Engineer: The target is an M20/M25/M40 family metallo-hydrolase from Pseudomonadota.

Target sequence: MDAIDAIEESTLQERLKTWRRHLHQHPETGFEEVNTSDYVARILTTLGLDVHRGIGGTGLVANLKAGTGTRAIGIRADMDALNIAEHAPGREHASRTPGKMHACGHDGHMSMVLGAAQLLAERKDFDGTVRFIF

Starting minibinder: QDLFFFFISEEKDDNGDRKYDIKLYDDNGDLVAELIHHPDDDDDDDEFVVIVIKIVELLLKYLNSDFQ

Modelled complex:
Amino acid sequence: MDAIDAIEESTLQERLKTWRRHLHQHPETGFEEVNTSDYVARILTTLGLDVHRGIGGTGLVANLKAGTGTRAIGIRADMDALNIAEHAPGREHASRTPGKMHACGHDGHMSMVLGAAQLLAERKDFDGTVRFIF
Amino acid sequence: QDLFFFFISEEKDDNGDRKYDIKLYDDNGDLVAELIHHPDDDDDDDEFVVIVIKIVELLLKYLNSDFQ
Repeated sequence: MDAIDAIEESTLQERLKTWRRHLHQHPETGFEEVNTSDYVARILTTLGLDVHRGIGGTGLVANLKAGTGTRAIGIRADMDALNIAEHAPGREHASRTPGKMHACGHDGHMSMVLGAAQLLAERKDFDGTVRFIF
Repeated sequence: QDLFFFFISEEKDDNGDRKYDIKLYDDNGDLVAELIHHPDDDDDDDEFVVIVIKIVELLLKYLNSDFQ
């Protein structure tokens, strides 16, 4: 039991790092987050969530339902980056999009929400609906 | 019907150090829980798992009525 839990935490840590670094490398500004939205949607679809795209342009909502309860709870992360040039020589995951950077930490917020989605999809030990909003 | 909403923000504390502030609101807009996490600043990826686990635990507590 404890060894399995430790392995699951290590795997999640690797996924969170991979997701965050990809998002940091490929920032997109508001209403132009087409690739960010696609990346997030593909992850959520792979996790088995009910994904609805095209919300307010590039936004999306993914639903995870367990049991028969009608209670719902939402968790939100913004997808937009800023028009700021990243100056980070030697940083492997630095922005590869000239003049754009996730300077407000939204790449980290998206990764945390995706991580919550993974844990909840694996456990499903609740009665109601969780809505993951991007 | 009760709807709860998590909001995650990254802010600076009074000393200028980074913190993650996770707030849970009810459907009246009232703050019902708050989690503050101060990451170590030498590696911004290492704390994500801890934060995610705390978010899930709080979410399960408020979604599952047996924890009231």

Analyst: All structures and effects on binding here are computed, and none has been measured.

Engineer: The first candidate makes two mutations in the binder, Asp42Pro and Leu59Thr. Asp42 sits in a loop with no steady target contact, while helical Leu59 touches target Ile73. Is the pair harmful or helpful?

Analyst: Helpful, the predictions say, so it becomes the baseline. Thr59 touches target Ile73 and Leu120, and binder Asn64 gains a hydrogen bond to target Asp125's backbone. Pro42 makes no lasting contact. The smaller threonine may let the helix settle, or proline may stiffen the loop; their effects can't be separated.

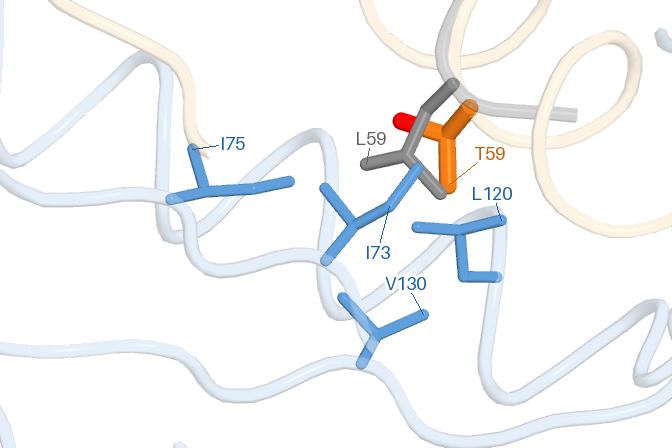
Leu59Thr near target Ile73 and Leu120, with the old side chain gray, the new one orange and target residues blue. These views use one predicted model apiece and draw its polar contacts as dashes; the discussion ignores those that don't recur across predictions.

Engineer: In the helix, Asp45 forms salt bridges with target Arg20 and Arg21, and Asp46 with target Lys17. Give me a call on Asp45Val with Asp46Arg: keep, cut, or indifferent?

Analyst: Cut; predicted binding is far worse, and no reliable bound arrangement emerges. Removing both acids and adding a positive charge beside this basic patch plausibly causes repulsion.

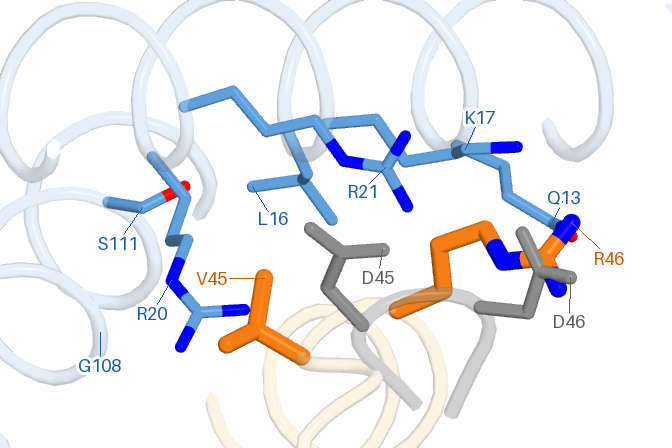
Asp45Val and Asp46Arg laid onto the earlier pose, near target Lys17, Arg20 and Arg21.

Engineer: Can I order Asp45Trp alone, replacing that partner of the target arginines, without worrying about losing binding?

Analyst: Yes, predicted binding holds steady, though the baseline stays. Trp45 lies against target Arg20, and that contact may offset the lost salt bridges.

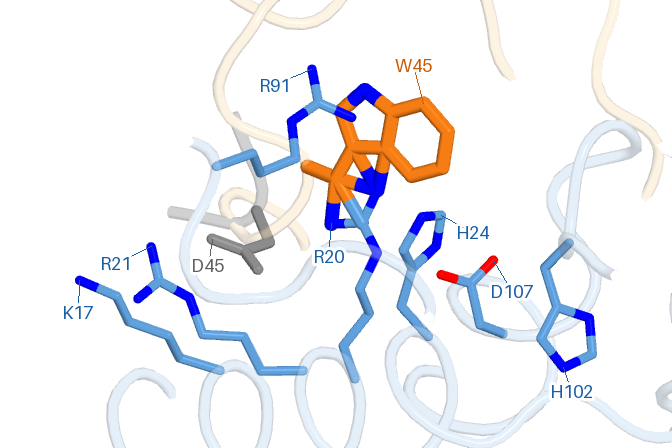
Asp45Trp near target Lys17, Arg20 and Arg21.

Engineer: Helical Val49 touches target Glu9, Leu12, Gln13 and Leu16; Val52 touches target Leu16, Met112, Gly115 and Ala116. Would Val49Tyr with Val52Met be a gain or a loss?

Analyst: Neither, as modelled. Tyr49 keeps its contacts except Glu9, and Met52 reaches target Leu12 and Leu119, but binder Phe48 loses target Leu16 and Ser111. The added bulk seems only to redistribute the packing.

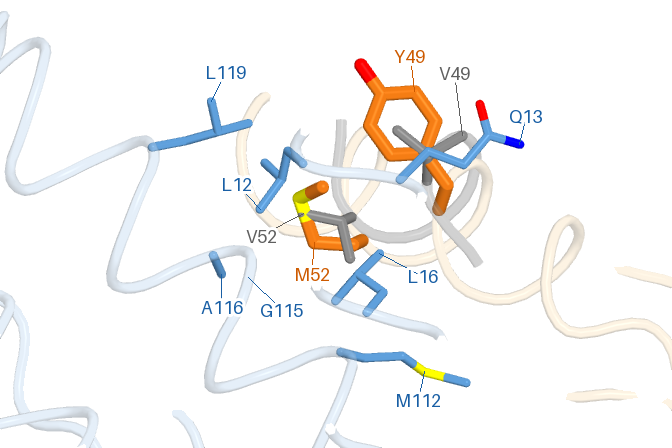
Val49Tyr and Val52Met near target Leu12, Leu16 and Met112.

Engineer: Terminal Gln1 grazes target Thr70, and helical Val56 meets target Ala116, Leu119 and Leu120. Is Gln1Ala with Val56Thr harmful or helpful?

Analyst: Neither, according to the predictions. Ala1 has no steady partner, and Thr56 retains both leucines, probably because threonine has much the same shape as valine.

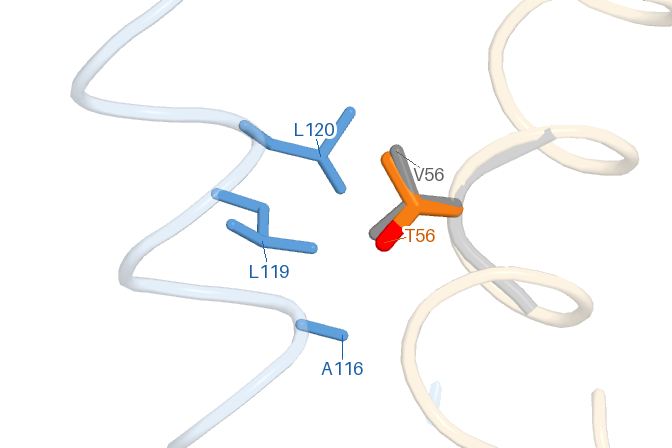
Val56Thr beside target Ala116, Leu119 and Leu120.

Engineer: Leu63, near the helix's end, nestles against target Arg71, Ala72, Ile73 and Phe126. Your call on Leu63Gln: keep, cut, or indifferent?

Analyst: Indifferent; computed binding is flat. Gln63 keeps Ile73 and Phe126 and hydrogen-bonds to target Thr129's backbone, perhaps compensating for its weaker hydrophobic character.

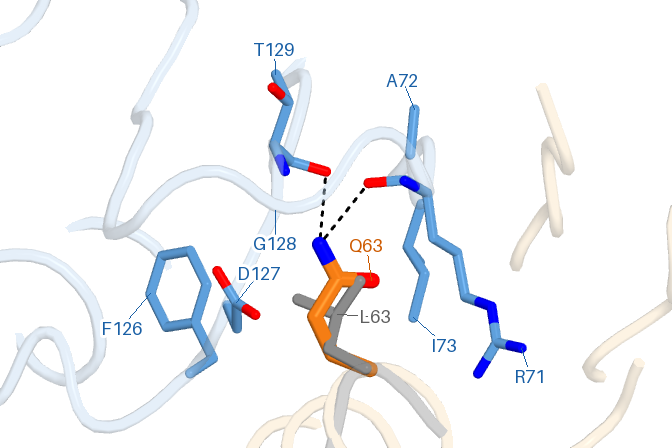
Leu63Gln near target Ile73, Phe126 and Thr129.

Engineer: Asp46 hydrogen-bonds to target Gln13 besides pairing with Lys17. Can I order Asp46Glu without losing binding?

Analyst: Yes, binding is expected to hold. Glu46 still touches Gln13 but loses the hydrogen bond and salt bridge, suggesting neither is essential while the negative charge remains.

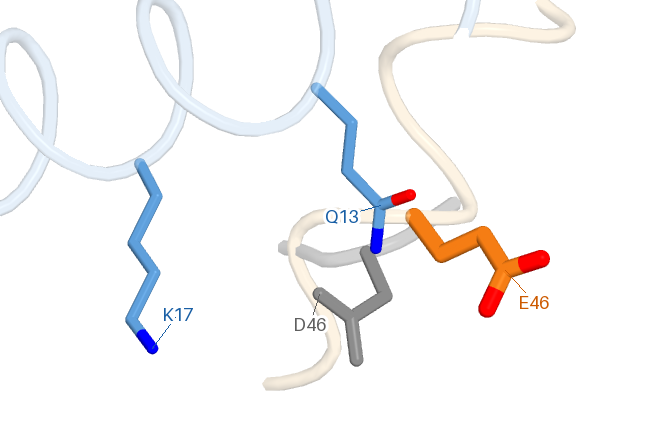
Asp46Glu beside target Gln13 and Lys17.

Engineer: Back to Val52, amid target Leu16, Met112, Gly115 and Ala116. Would Val52Glu be a gain or a loss?

Analyst: A predicted loss. Glu52 has the same neighbors, but none can pair with its charge. Burying a carboxylate there is probably costly, whereas nonpolar methionine was tolerated.

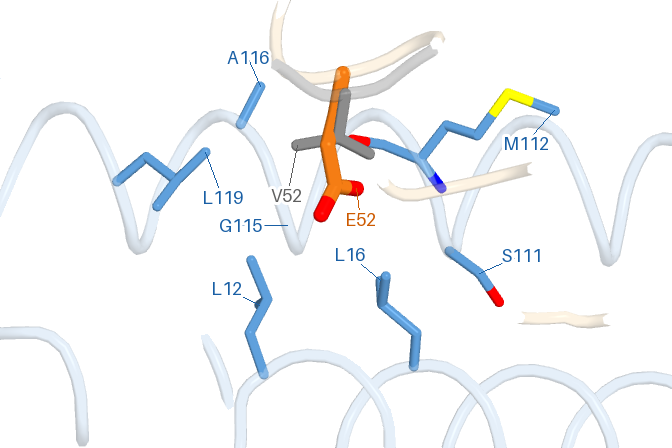
Val52Glu among target Leu16, Met112, Gly115 and Ala116.

Engineer: Glu10, on the binder's first strand, only brushes target Cys104, Gly105 and His109. Is Glu10Thr harmful or helpful?

Analyst: Helpful, by prediction, and it joins the baseline. Thr10 hydrogen-bonds to His109. A short side chain that suits strands probably holds that bond more readily than flexible glutamate.

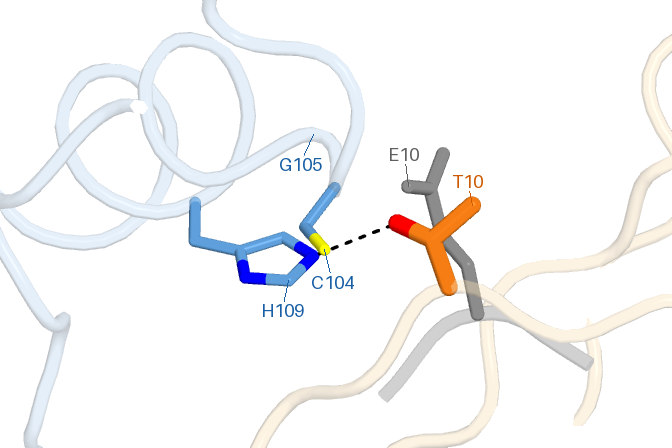
Glu10Thr near target Cys104, Gly105 and His109.

Engineer: In this baseline, Gln1 touches target Ala72 and hydrogen-bonds to Arg131. Tyr20, on the second strand, rests against target His109 and Met112. Keep, cut, or indifferent on Gln1His with Tyr20Phe?

Analyst: Cut; modelled binding worsens. His1 finds no stable contact, and Phe20 keeps only Met112. Either lost interaction could matter, so neither mutation takes the blame alone.

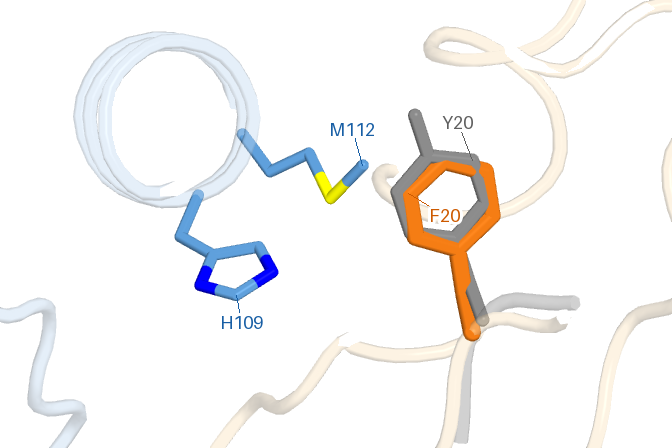
Tyr20Phe beside target His109 and Met112.

Engineer: Leu24, also on the second strand, touches target Ile73. Can I safely order Leu24Phe?

Analyst: No, binding is predicted to drop. Phe24 still meets Ile73, while binder Leu63 loses target Ala72. The ring may crowd this corner, though the contacts explain little.

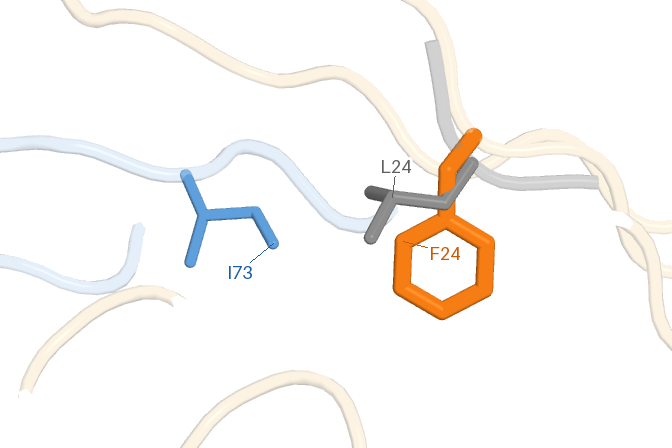
Leu24Phe beside target Ile73.

Engineer: Phe6, on the first strand, covers target Ile73 and Ile75 and makes a backbone hydrogen bond with Gly74. Would Phe6Arg be a gain or a loss?

Analyst: Neither, in the predictions. Arg6 merely skims target Arg76, and binder Leu3 takes over Phe4's backbone bonds to target Ala72 and Gly74. The strand appears to slip into another register, which may absorb the change.

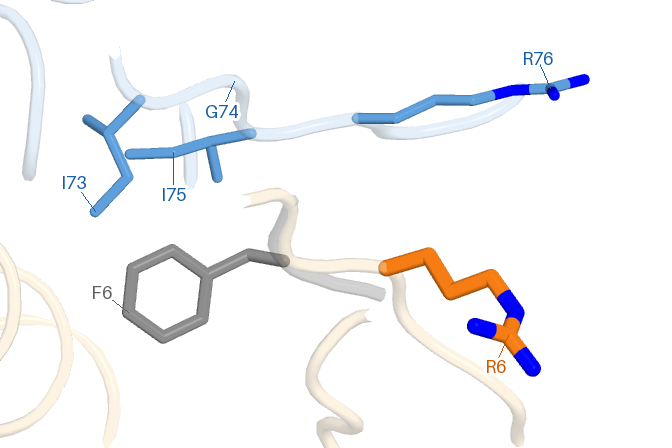
Phe6Arg near target Ile73, Gly74, Ile75 and Arg76.

Engineer: Is Leu63Trp harmful or helpful, where leucine meets target Arg71, Ala72, Ile73 and Phe126?

Analyst: Very harmful, as computed. Trp63 spreads onto target Asp127 through Val130, but binder Tyr62 loses its backbone bond to target Arg71, and the helix's contacts shift farther along. Despite touching more, the large ring probably disturbs how the helix sits.

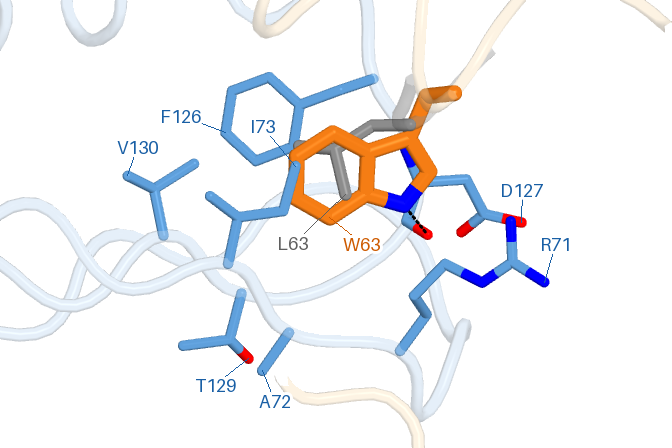
Leu63Trp near target Arg71, Ile73, Phe126 and Val130.

Engineer: Return to Phe6, over target Ile73 and Ile75. What is your call on Phe6Leu?

Analyst: Keep; predicted binding improves, making this the baseline. Leu6 retains both isoleucines and the Gly74 bond, and adds a backbone bond with target Arg76. Binder Phe7 now reaches Arg76, and binder Ile55 reaches Ile75. A smaller hydrophobic residue may let the strands pair more closely.

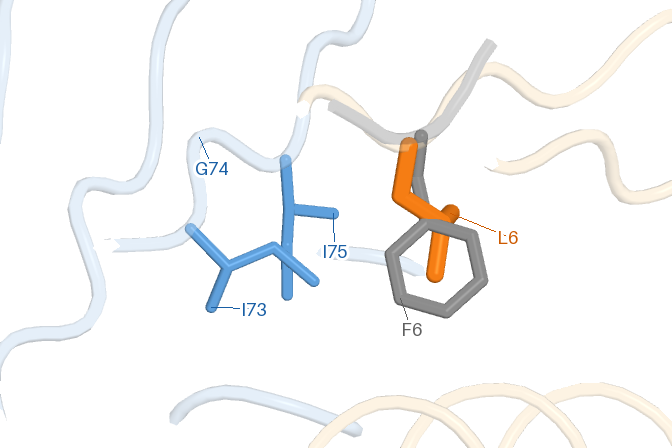
Phe6Leu beside target Ile73, Gly74 and Ile75.

Engineer: Helical Leu60 contacts target Leu120, Asp125 and Phe126. Can I order Leu60Asn without losing binding?

Analyst: Yes, modelled binding is about level. Asn60 keeps only Asp125, so leucine's hydrophobic contacts here seem dispensable.

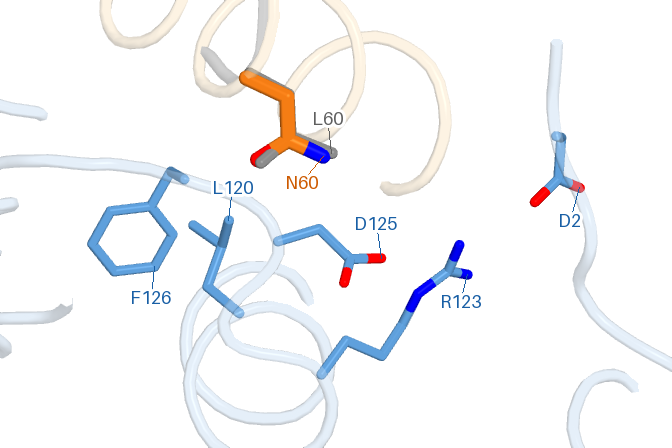
Leu60Asn near target Leu120, Asp125 and Phe126.

Engineer: Phe4 pairs its backbone with target Ala72 and Gly74, and Leu63 still lies by target Arg71, Ile73 and Phe126. Would Phe4Leu with Leu63Met be a gain or a loss?

Analyst: Neither is predicted. Leu4 preserves the pairing and touches Ile73, while Met63 extends to target Gly128 and Thr129. Like glutamine, flexible methionine presumably adapts where tryptophan cannot.

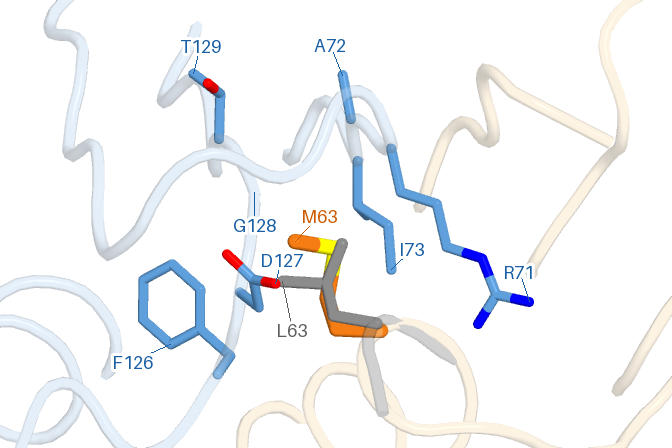
Leu63Met near target Arg71, Ile73, Phe126 and Thr129.

Engineer: Ile8, on the first strand, leans against target His109 and Met112. Is Ile8Leu harmful or helpful?

Analyst: Neither, going by the predictions. Leu8 keeps both partners, as befits a hydrophobic residue of the same size.

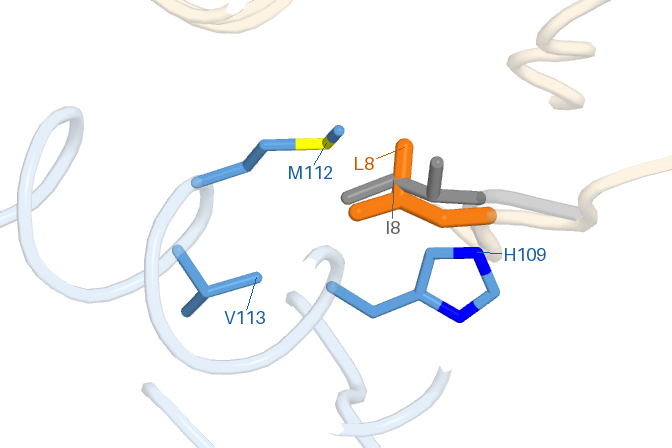
Ile8Leu near target His109 and Met112.

Engineer: Which design comes out best overall?

Analyst: The one carrying Asp42Pro, Leu59Thr, Glu10Thr and Phe6Leu, which is predicted to bind far better than the start.

Final sequence: QDLFFLFISTEKDDNGDRKYDIKLYDDNGDLVAELIHHPDDPDDDDEFVVIVIKIVELTLKYLNSDFQ

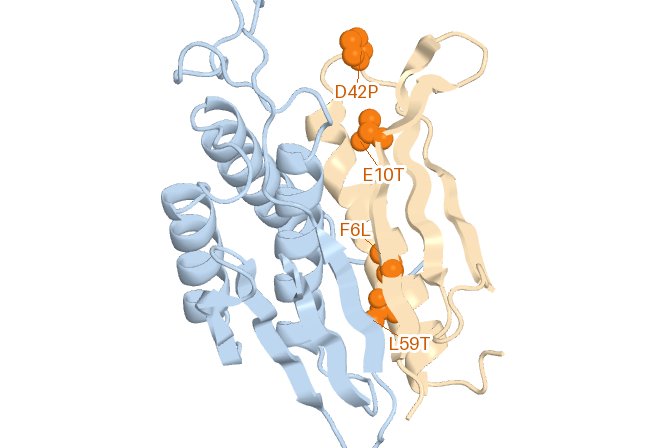
The final complex, with the target pale blue, the binder pale orange and side chains differing from the start as orange spheres.

Engineer: What does this target want from a binder?

Analyst: The predictions favor a strand whose backbone, at binder positions 4 and 6, pairs with target Ala72, Gly74 and Arg76. Leucine suits position 6, over target Ile73 and Ile75, and threonine suits position 10, beside target His109.

They also favor a helix laying nonpolar Phe48, Val52 and Val56 along target Leu16, Met112, Ala116 and Leu120. Threonine is accommodated at 59, and a medium-sized side chain at 63, against target Phe126. Some negative charge at binder positions 45 and 46 appears to suit target Lys17, Arg20 and Arg21, although individual salt bridges can go.

The predictions argue against glutamate at 52, phenylalanine at 24, and changing Gln1 and Tyr20 together to histidine and phenylalanine. Most strongly, they disfavor tryptophan at 63 and turning the acidic pair at 45 and 46 into valine and arginine.